The starting design is a nanobody that sits against helices and loops of its target, a glutaredoxin domain-containing protein from Bacillota. All structures and binding outcomes here are computed, not observed.

Target: MQTRIADRKKFFKRKELHMKVVMYGTKACPDCVEAEEILKEKGIQYLYMEFSDNIGYLKRFLTLRDTNPIFDEVKENHWVGVPCFQFQDGSLSLDIDEVVKRAEEEA

Starting binder: QLQLVESGGGLVQAGGSLRLSCTASGSYKKMGWFRQGPGKEREFVAVIRSSTGNKYYVDSVKGRFTISRDNAKNTLYLQMNSLKSEDTAVYYCAARESSVSQEDYWGKGTRVTVSS

A model of the two together, with the target as the first chain:
């Protein structure tokens, strides 16, 4: 296994991926719990807007959800739409695999 | 309806091994394991993501636990080695039917007790 991605399998210092992402979600959501562990494993720097910590984080998320067409299917199916990831260029993704792929390509 | 049936739990001494199984029918975006220890919230343990084939683990189990799937048997496995008392929990199999669905399917759980 390569150590180009941050990994704790050896005593050597690991490189962390420098991409930063904002994650909206809540610990009550199993996908959000899984996604946070994936971000940690990959060494992706993130700011977690966890809804139970501050209602303002939920309000920020709802603004994104109400104004972005990536949530159209989410709303049609009455899903919440978390975890939601926002990159530094402002673009959004609902898919942790896309976040990992983008982080690896930017490294 | 989708059914997830776990098995393989039991009582084991610290340092021992157990293999959990979860039988499921159909194709899933991801399958994985969560656990809930006494007085604790449910925590992520391991997942296989079908889109990439990638496996992810919580830090506390890396190097000790291995997730795998036998597609011929429609069975998800969790091989647990070098068990510690803090691994004591009810272990739940979970599956997600498609990449866009946010409905998780859960098993009833199988209890693992690690004694010193």
């Amino acid at each position: 296994m390569q150590t180009r991605i941050a990994d704790r399998k050896k005593f050597f210092k690991r490189k962390e991926l420098h991409m930063k992402v904002v994650m909206y979600g809540t610990k009550a959501c199993p996908d959000c719990v899984e996604a946070e562990e994936i971000l940690k494993e990959k060494g992706i720097q993130y700011l977690y807007m966890e809804f139970s910590d501050n209602i303002g984080y939920l309000k920020r998320f709802l603004t994104l959800r109400d104004t972005n067409p990536i949530f159209d299917e989410v709303k049609e199916n009455h899903w919440v739409g978390v975890p939601c990831f926002q990159f530094q260029d402002g673009s959004l993704s609902l898919d942790i695999d896309e976040v990992v792929k983008r982080a690896e390509e930017e490294a | 309806q989708l059914q997830l049936v776990e098995s393989g739990g039991g009582l084991v001494q610290a340092g021992g091994s157990l293999r959990l199984s979860c039988t499921a029918s159909g194709s899933y975006k991801k399958m994985g394991w969560f656990r809930q220890g006494p007085g604790k919230e449910r925590e992520f343990v391991a997942v296989i993501r079908s889109s990439t084939g990638n496996k992810y683990y919580v830090d506390s189990v890396k190097g000790r636990f291995t997730i795998s799937r036998d597609n011929a048997k429609n069975t998800l496995y969790l091989q647990m080695n070098s068990l510690k008392s803090e691994d004591t929990a009810v272990y739940y199999c979970a599956a997600r039917e498609s990449s866009v669905s946010q409905e998780d399917y859960w098993g009833k759980g199988t209890r693992v007790t690690v004694s010193s």

Numbering is sequential along each chain, not by antibody convention. Binder Lys29, Lys30, Arg49, Lys62 and Arg96 form salt bridges with an acidic target surface comprising Asp31, Glu34, Glu41 and Asp97. Binder Tyr56 rests on the helix bearing target Ile38, while binder Ser101 and Gln102 lie against target Trp79.

## Candidate 1

Is K30R/S101I/Q102T a poorer binder than the starting design? Yes, it is predicted to be far poorer. No reliable pose emerges, so the effects of altering binder Lys30's salt bridges and the packing against target Trp79 cannot be separated.

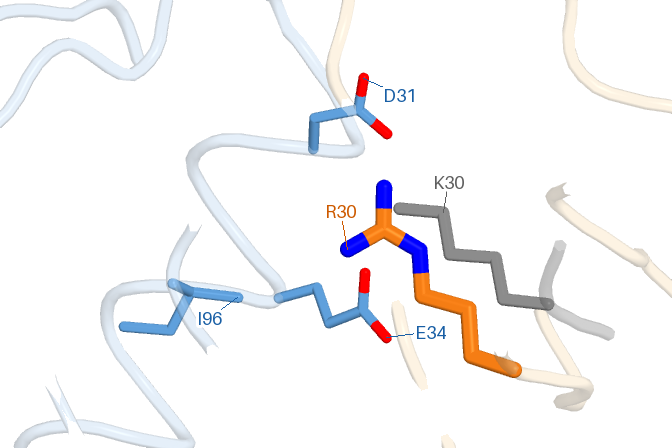
K30R is shown with target Asp31, Glu34 and Ile96, the old side chain gray, the new one orange and target residues blue. In every panel, a dashed line is a polar contact in that particular model; the description keeps to bonds found in a majority of the models.

## Candidate 2

Can K29Y/S50A/Q102E out-bind the starting design? Yes, by a large predicted margin, and it becomes the incumbent on which further substitutions are made. Binder Tyr29 trades a salt bridge for packing against target Asp95 and Asp97 and a hydrogen bond to Asp95. Binder Glu102 bonds to the target backbone at Val80 and Gly81 instead of Val82, plausibly because a carboxylate suits backbone amides. Binder Ala50 makes no lasting contact, but no substitution is tested alone.

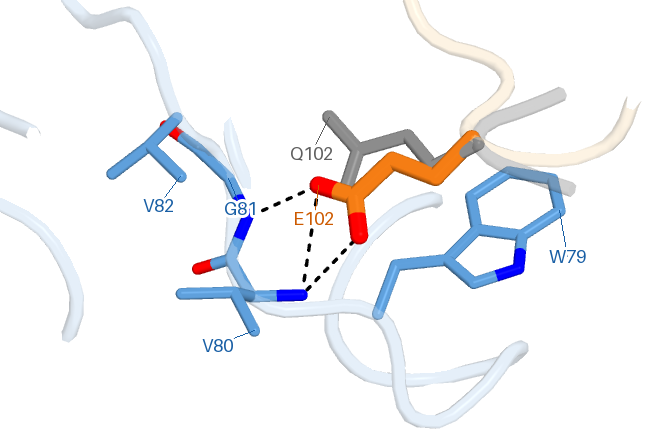
Q102E is shown with target Trp79, Val80, Gly81 and Val82.

## Candidate 3

Does R49Y/N54T hurt or help binding? It helps in the prediction, and both substitutions carry forward. Binder Tyr49 gives up salt bridges to target Glu34 and Asp97, but hydrogen-bonds to Glu34 and adds Ile96 to its packing partners. Binder Thr54 settles against target Ile38 and Lys42, where asparagine only grazes Lys42. Covering these isoleucines may matter more than pairing charges.

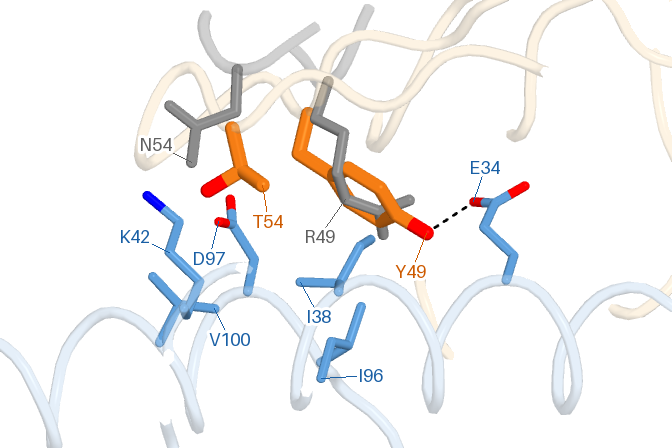
R49Y/N54T is shown with target Glu34, Ile38, Lys42, Ile96 and Asp97.

## Candidate 4

With Y29T/A50H/T52D, is binding increased, decreased or unchanged? Predicted binding is greatly decreased. The pose shifts, and none of the new residues holds a contact. Binder Tyr29's grip on target Asp95 disappears, as do binder Thr52's hydrogen bonds to target Asp97, which may repel the incoming aspartate.

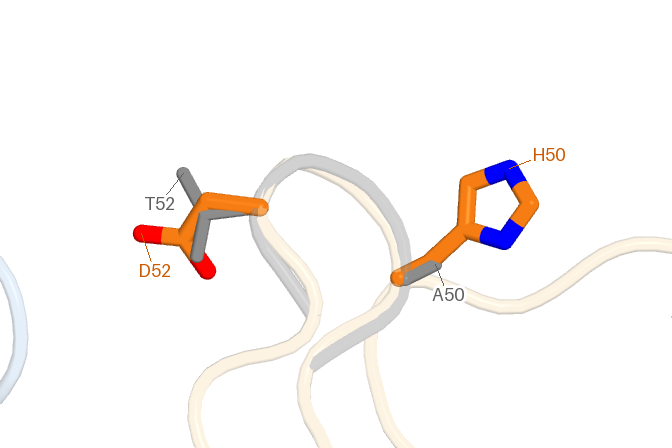
A50H/T52D is shown with the old binder laid onto the new pose and no target residue near enough to draw.

## Candidate 5

Is K30R/Y49F a poorer binder than the incumbent? Yes, it is modelled as poorer. Binder Arg30 preserves the salt bridges and Phe49 the packing, but the hydrogen bond to target Glu34 goes. This suggests the tyrosine hydroxyl matters, although the arginine could share the cost.

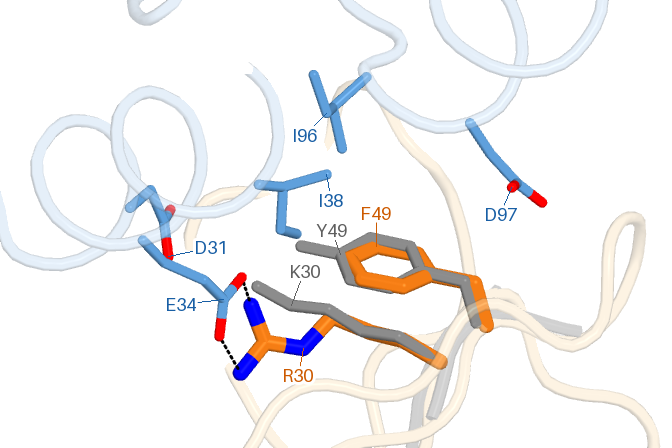
K30R/Y49F is shown with target Asp31, Glu34, Ile38, Ile96 and Asp97.

## Candidate 6

Can V47K/S99M out-bind the incumbent? No, it is predicted to fall far short. Binder Lys47 gains a salt bridge to target Glu34, and binder Met99 still touches target Asp95. Binder Thr54 and Tyr56 lose packing against target Lys42 and Glu41 respectively, but the contacts do not readily explain so large a drop.

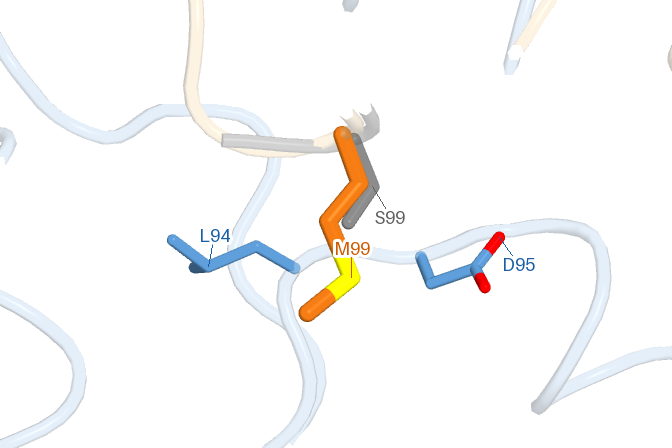
S99M is shown with target Leu94 and Asp95.

## Candidate 7

Does Y49N/E102L hurt or help? It hurts predicted binding badly, leaving no dependable pose. Asparagine lacks the ring that covers target Ile38 and Ile96, and a leucine side chain cannot hydrogen-bond to the target backbone, so either could be responsible.

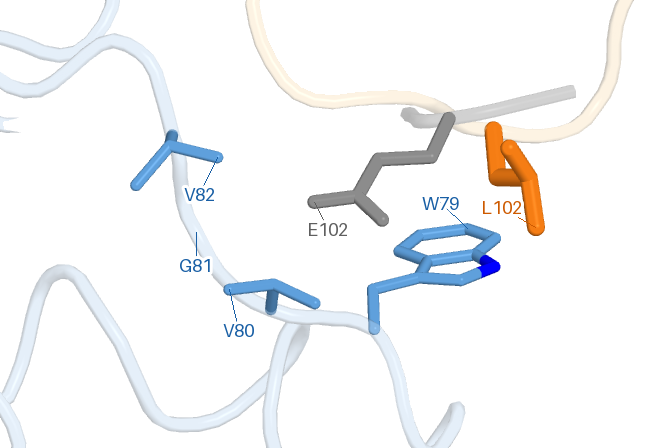
E102L, laid onto the earlier pose, is shown with target Trp79, Val80, Gly81 and Val82.

## Candidate 8

Does Y29F/Y49S leave binding increased, decreased or unchanged? Computed binding is sharply decreased, and the binder's placement is uncertain. Possible causes are the missing hydroxyl beside target Asp95 and serine's inability to fill the space of binder Tyr49.

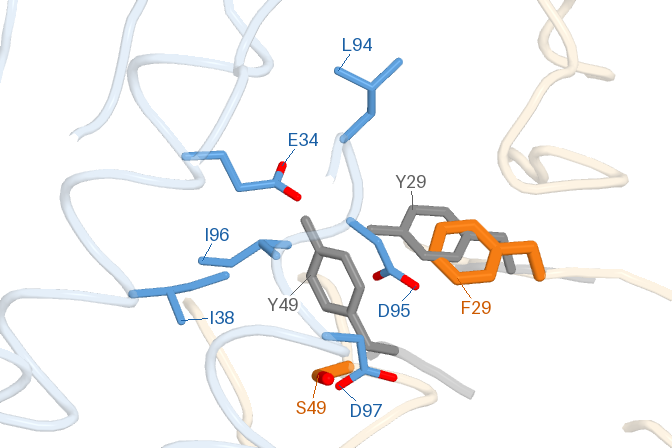
Y29F/Y49S, laid onto the earlier pose, is shown with target Glu34, Ile38, Asp95 and Ile96.

## Candidate 9

Is T54F/R96H a poorer binder than the incumbent? Yes, much poorer by prediction. Binder His96 offers target Asp31 a hydrogen bond in place of a salt bridge, and binder Phe54 keeps target Ile38 but exchanges Lys42 for Glu41. Binder Tyr29 also releases target Asp95, suggesting that the disturbance spreads.

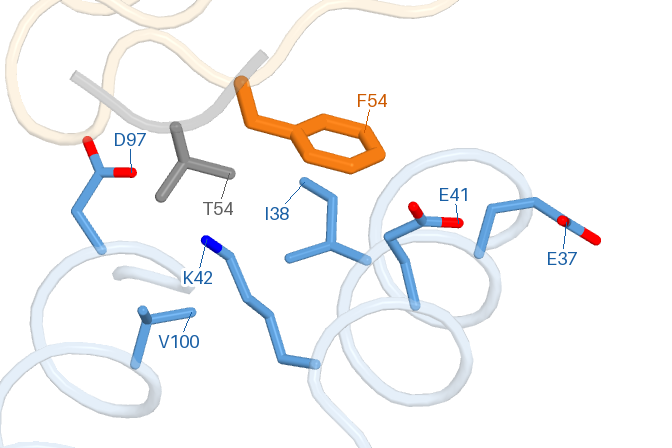
T54F is shown with target Glu37, Ile38, Glu41 and Lys42.

## Candidate 10

Can Y49R/V100H/E103M out-bind the incumbent? No, its modelled binding falls far short. Binder Arg49 regains its salt bridges but leaves target Ile38 and Ile96. Binder His100 and Met103 only brush target Glu73 and Trp79, so charge pairing apparently fails to offset the lost packing.

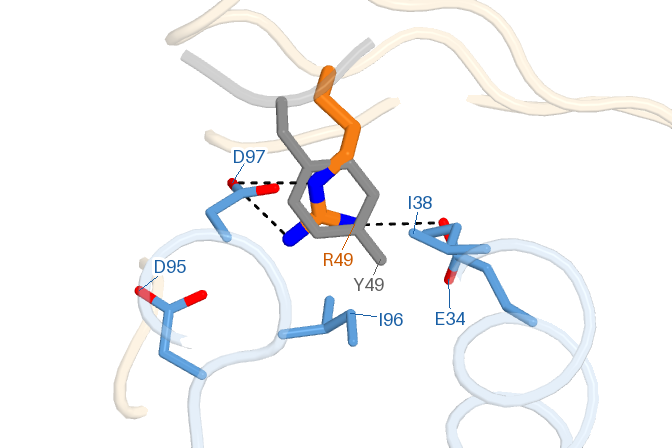
Y49R is shown with target Glu34, Ile38, Ile96 and Asp97.

## Candidate 11

Does Y49W/T52Y hurt or help? It is predicted to hurt. Binder Trp49 retains the packing but lacks the hydrogen bond to target Glu34. Binder Tyr52 keeps the backbone hydrogen bond to target Asp97 but loses the side-chain one. New bonds from binder Thr54 to that aspartate seem insufficient compensation.

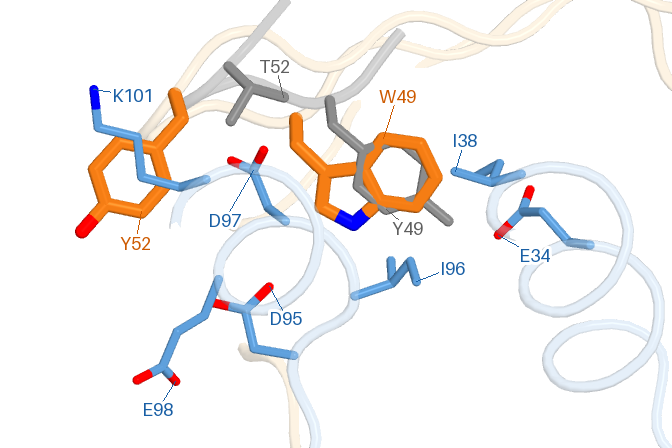
Y49W/T52Y is shown with target Glu34, Ile38, Asp97, Glu98 and Lys101.

## Candidate 12

With Y49K/A50H, is binding increased, decreased or unchanged? It is expected to decrease greatly, and no trustworthy pose is found. A flexible lysine may replace the ring poorly, though histidine's added bulk could also contribute.

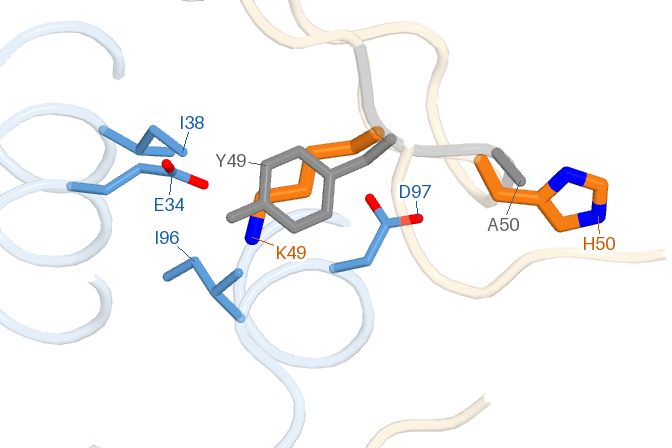
Y49K/A50H, laid onto the earlier pose, is shown with target Glu34, Ile38, Ile96 and Asp97.

## Candidate 13

Is Y49L/S51P a poorer binder than the incumbent? Yes, it is computed to be far poorer. Binder Leu49 reaches only target Asp97, so hydrophobicity alone seems inadequate. Binder Pro51, with neither an amide hydrogen nor a hydroxyl, loses serine's bonds to target Asp97 and Lys101.

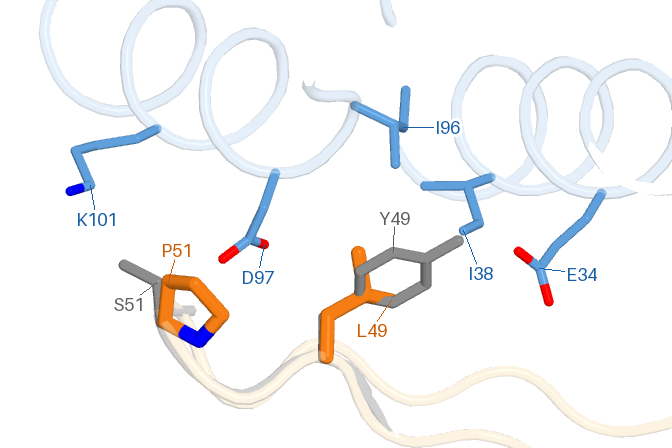
Y49L/S51P is shown with target Glu34, Ile38, Ile96, Asp97 and Lys101.

## Candidate 14

Can S51L/S99P out-bind the incumbent? Yes, it is predicted to, and it becomes the new incumbent. Binder Leu51 keeps the backbone bond to target Asp97 and trades a hydrogen bond to Lys101 for packing against both. Binder Pro99 stays against target Asp95 and may stiffen its own loop, where Val100 now reaches target Leu94, though binder Glu102 loses its bond to target Gly81. Either substitution could supply the gain.

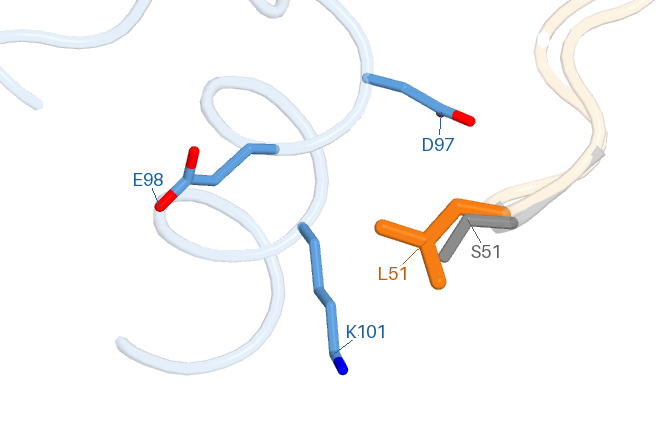
S51L is shown with target Asp97, Glu98 and Lys101.

## Candidate 15

Does Y49N/V100T/S101W hurt or help? It hurts modelled binding severely. Without a credible pose the cause is open: the binder loses its Tyr49 ring while also changing side chains that face target Glu73, Leu94 and Trp79.

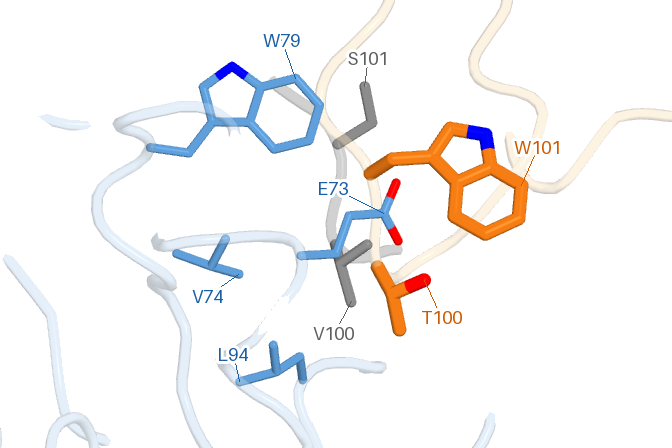
V100T/S101W, laid onto the earlier pose, is shown with target Glu73, Val74, Trp79 and Leu94.

## Candidate 16

Does Y49R/T54N leave binding increased, decreased or unchanged? Predicted binding is greatly decreased. This reversal of candidate 3 restores salt bridges, but binder Arg49 leaves target Ile96 and binder Asn54 leaves target Ile38. Binder Leu51 and Thr52 also lose their backbone bonds to target Asp97, suggesting that the tyrosine and threonine help seat this loop.

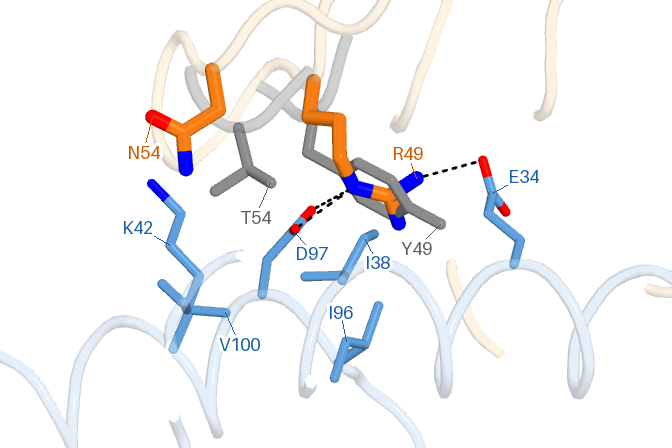
Y49R/T54N is shown with target Glu34, Ile38, Lys42, Ile96 and Asp97.

## Candidate 17

Is L51E/P99A a poorer binder than the incumbent? No, it is predicted to be about equivalent, and the incumbent stays. Binder Glu51 keeps the backbone bond to target Asp97 and adds a salt bridge to Lys101, while binder Ala99 still meets target Asp95. Packing against target Leu94 goes and the bond to Gly81 returns, so gains and losses may balance.

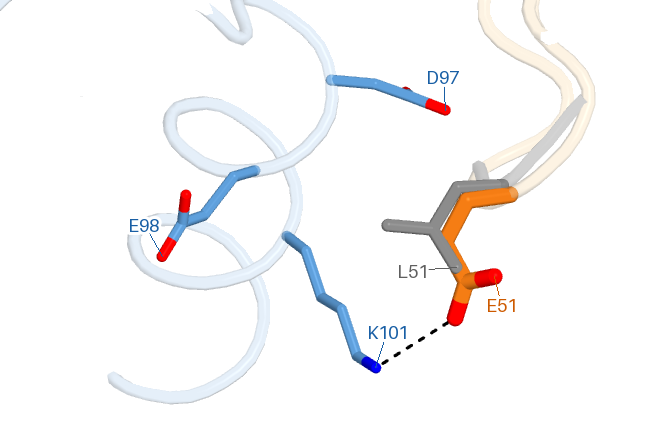
L51E is shown with target Asp97, Glu98 and Lys101.

## What the target wants

The best design is candidate 14, which carries K29Y/R49Y/S50A/S51L/N54T/S99P/Q102E. It is predicted to bind far better than the start, through a confidently modelled interface.

Final binder: QLQLVESGGGLVQAGGSLRLSCTASGSYYKMGWFRQGPGKEREFVAVIYALTGTKYYVDSVKGRFTISRDNAKNTLYLQMNSLKSEDTAVYYCAARESPVSEEDYWGKGTRVTVSS

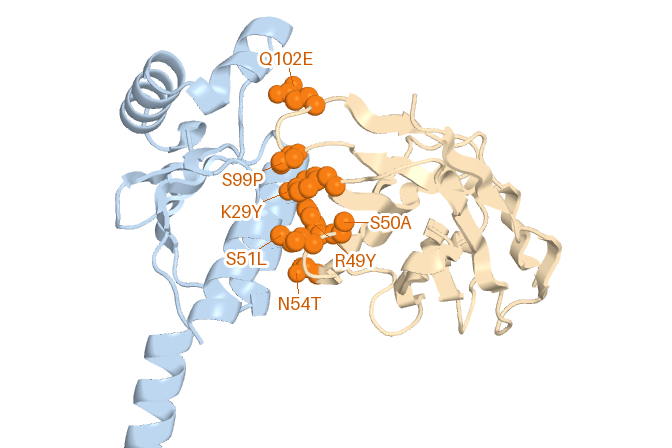
The final complex is shown with the target pale blue, the binder pale orange and side chains that differ from the start as orange spheres.

Because substitutions come in groups, preferences at single positions are inferences. The predictions favor tyrosine at binder position 49, covering target Ile38 and Ile96 while hydrogen-bonding to Glu34, and another at binder position 29, against target Asp95. They favor compact threonines at binder positions 52 and 54, the first bonding to target Asp97 and the second resting on Ile38 and Lys42. Binder positions 51 and 99 accept leucine with proline or glutamate with alanine, both preserving the backbone bond to target Asp97.

Around this core, the favored design keeps binder Lys30, Lys62 and Arg96 paired with target acids, binder Val100 against target Glu73 and Leu94, and binder Glu102 against target Trp79 and the adjoining backbone. The predictions argue against replacing binder Tyr49, especially with a nonaromatic residue, and against giving up close packing and hydrogen bonds for extra positive charge simply because the target surface is acidic.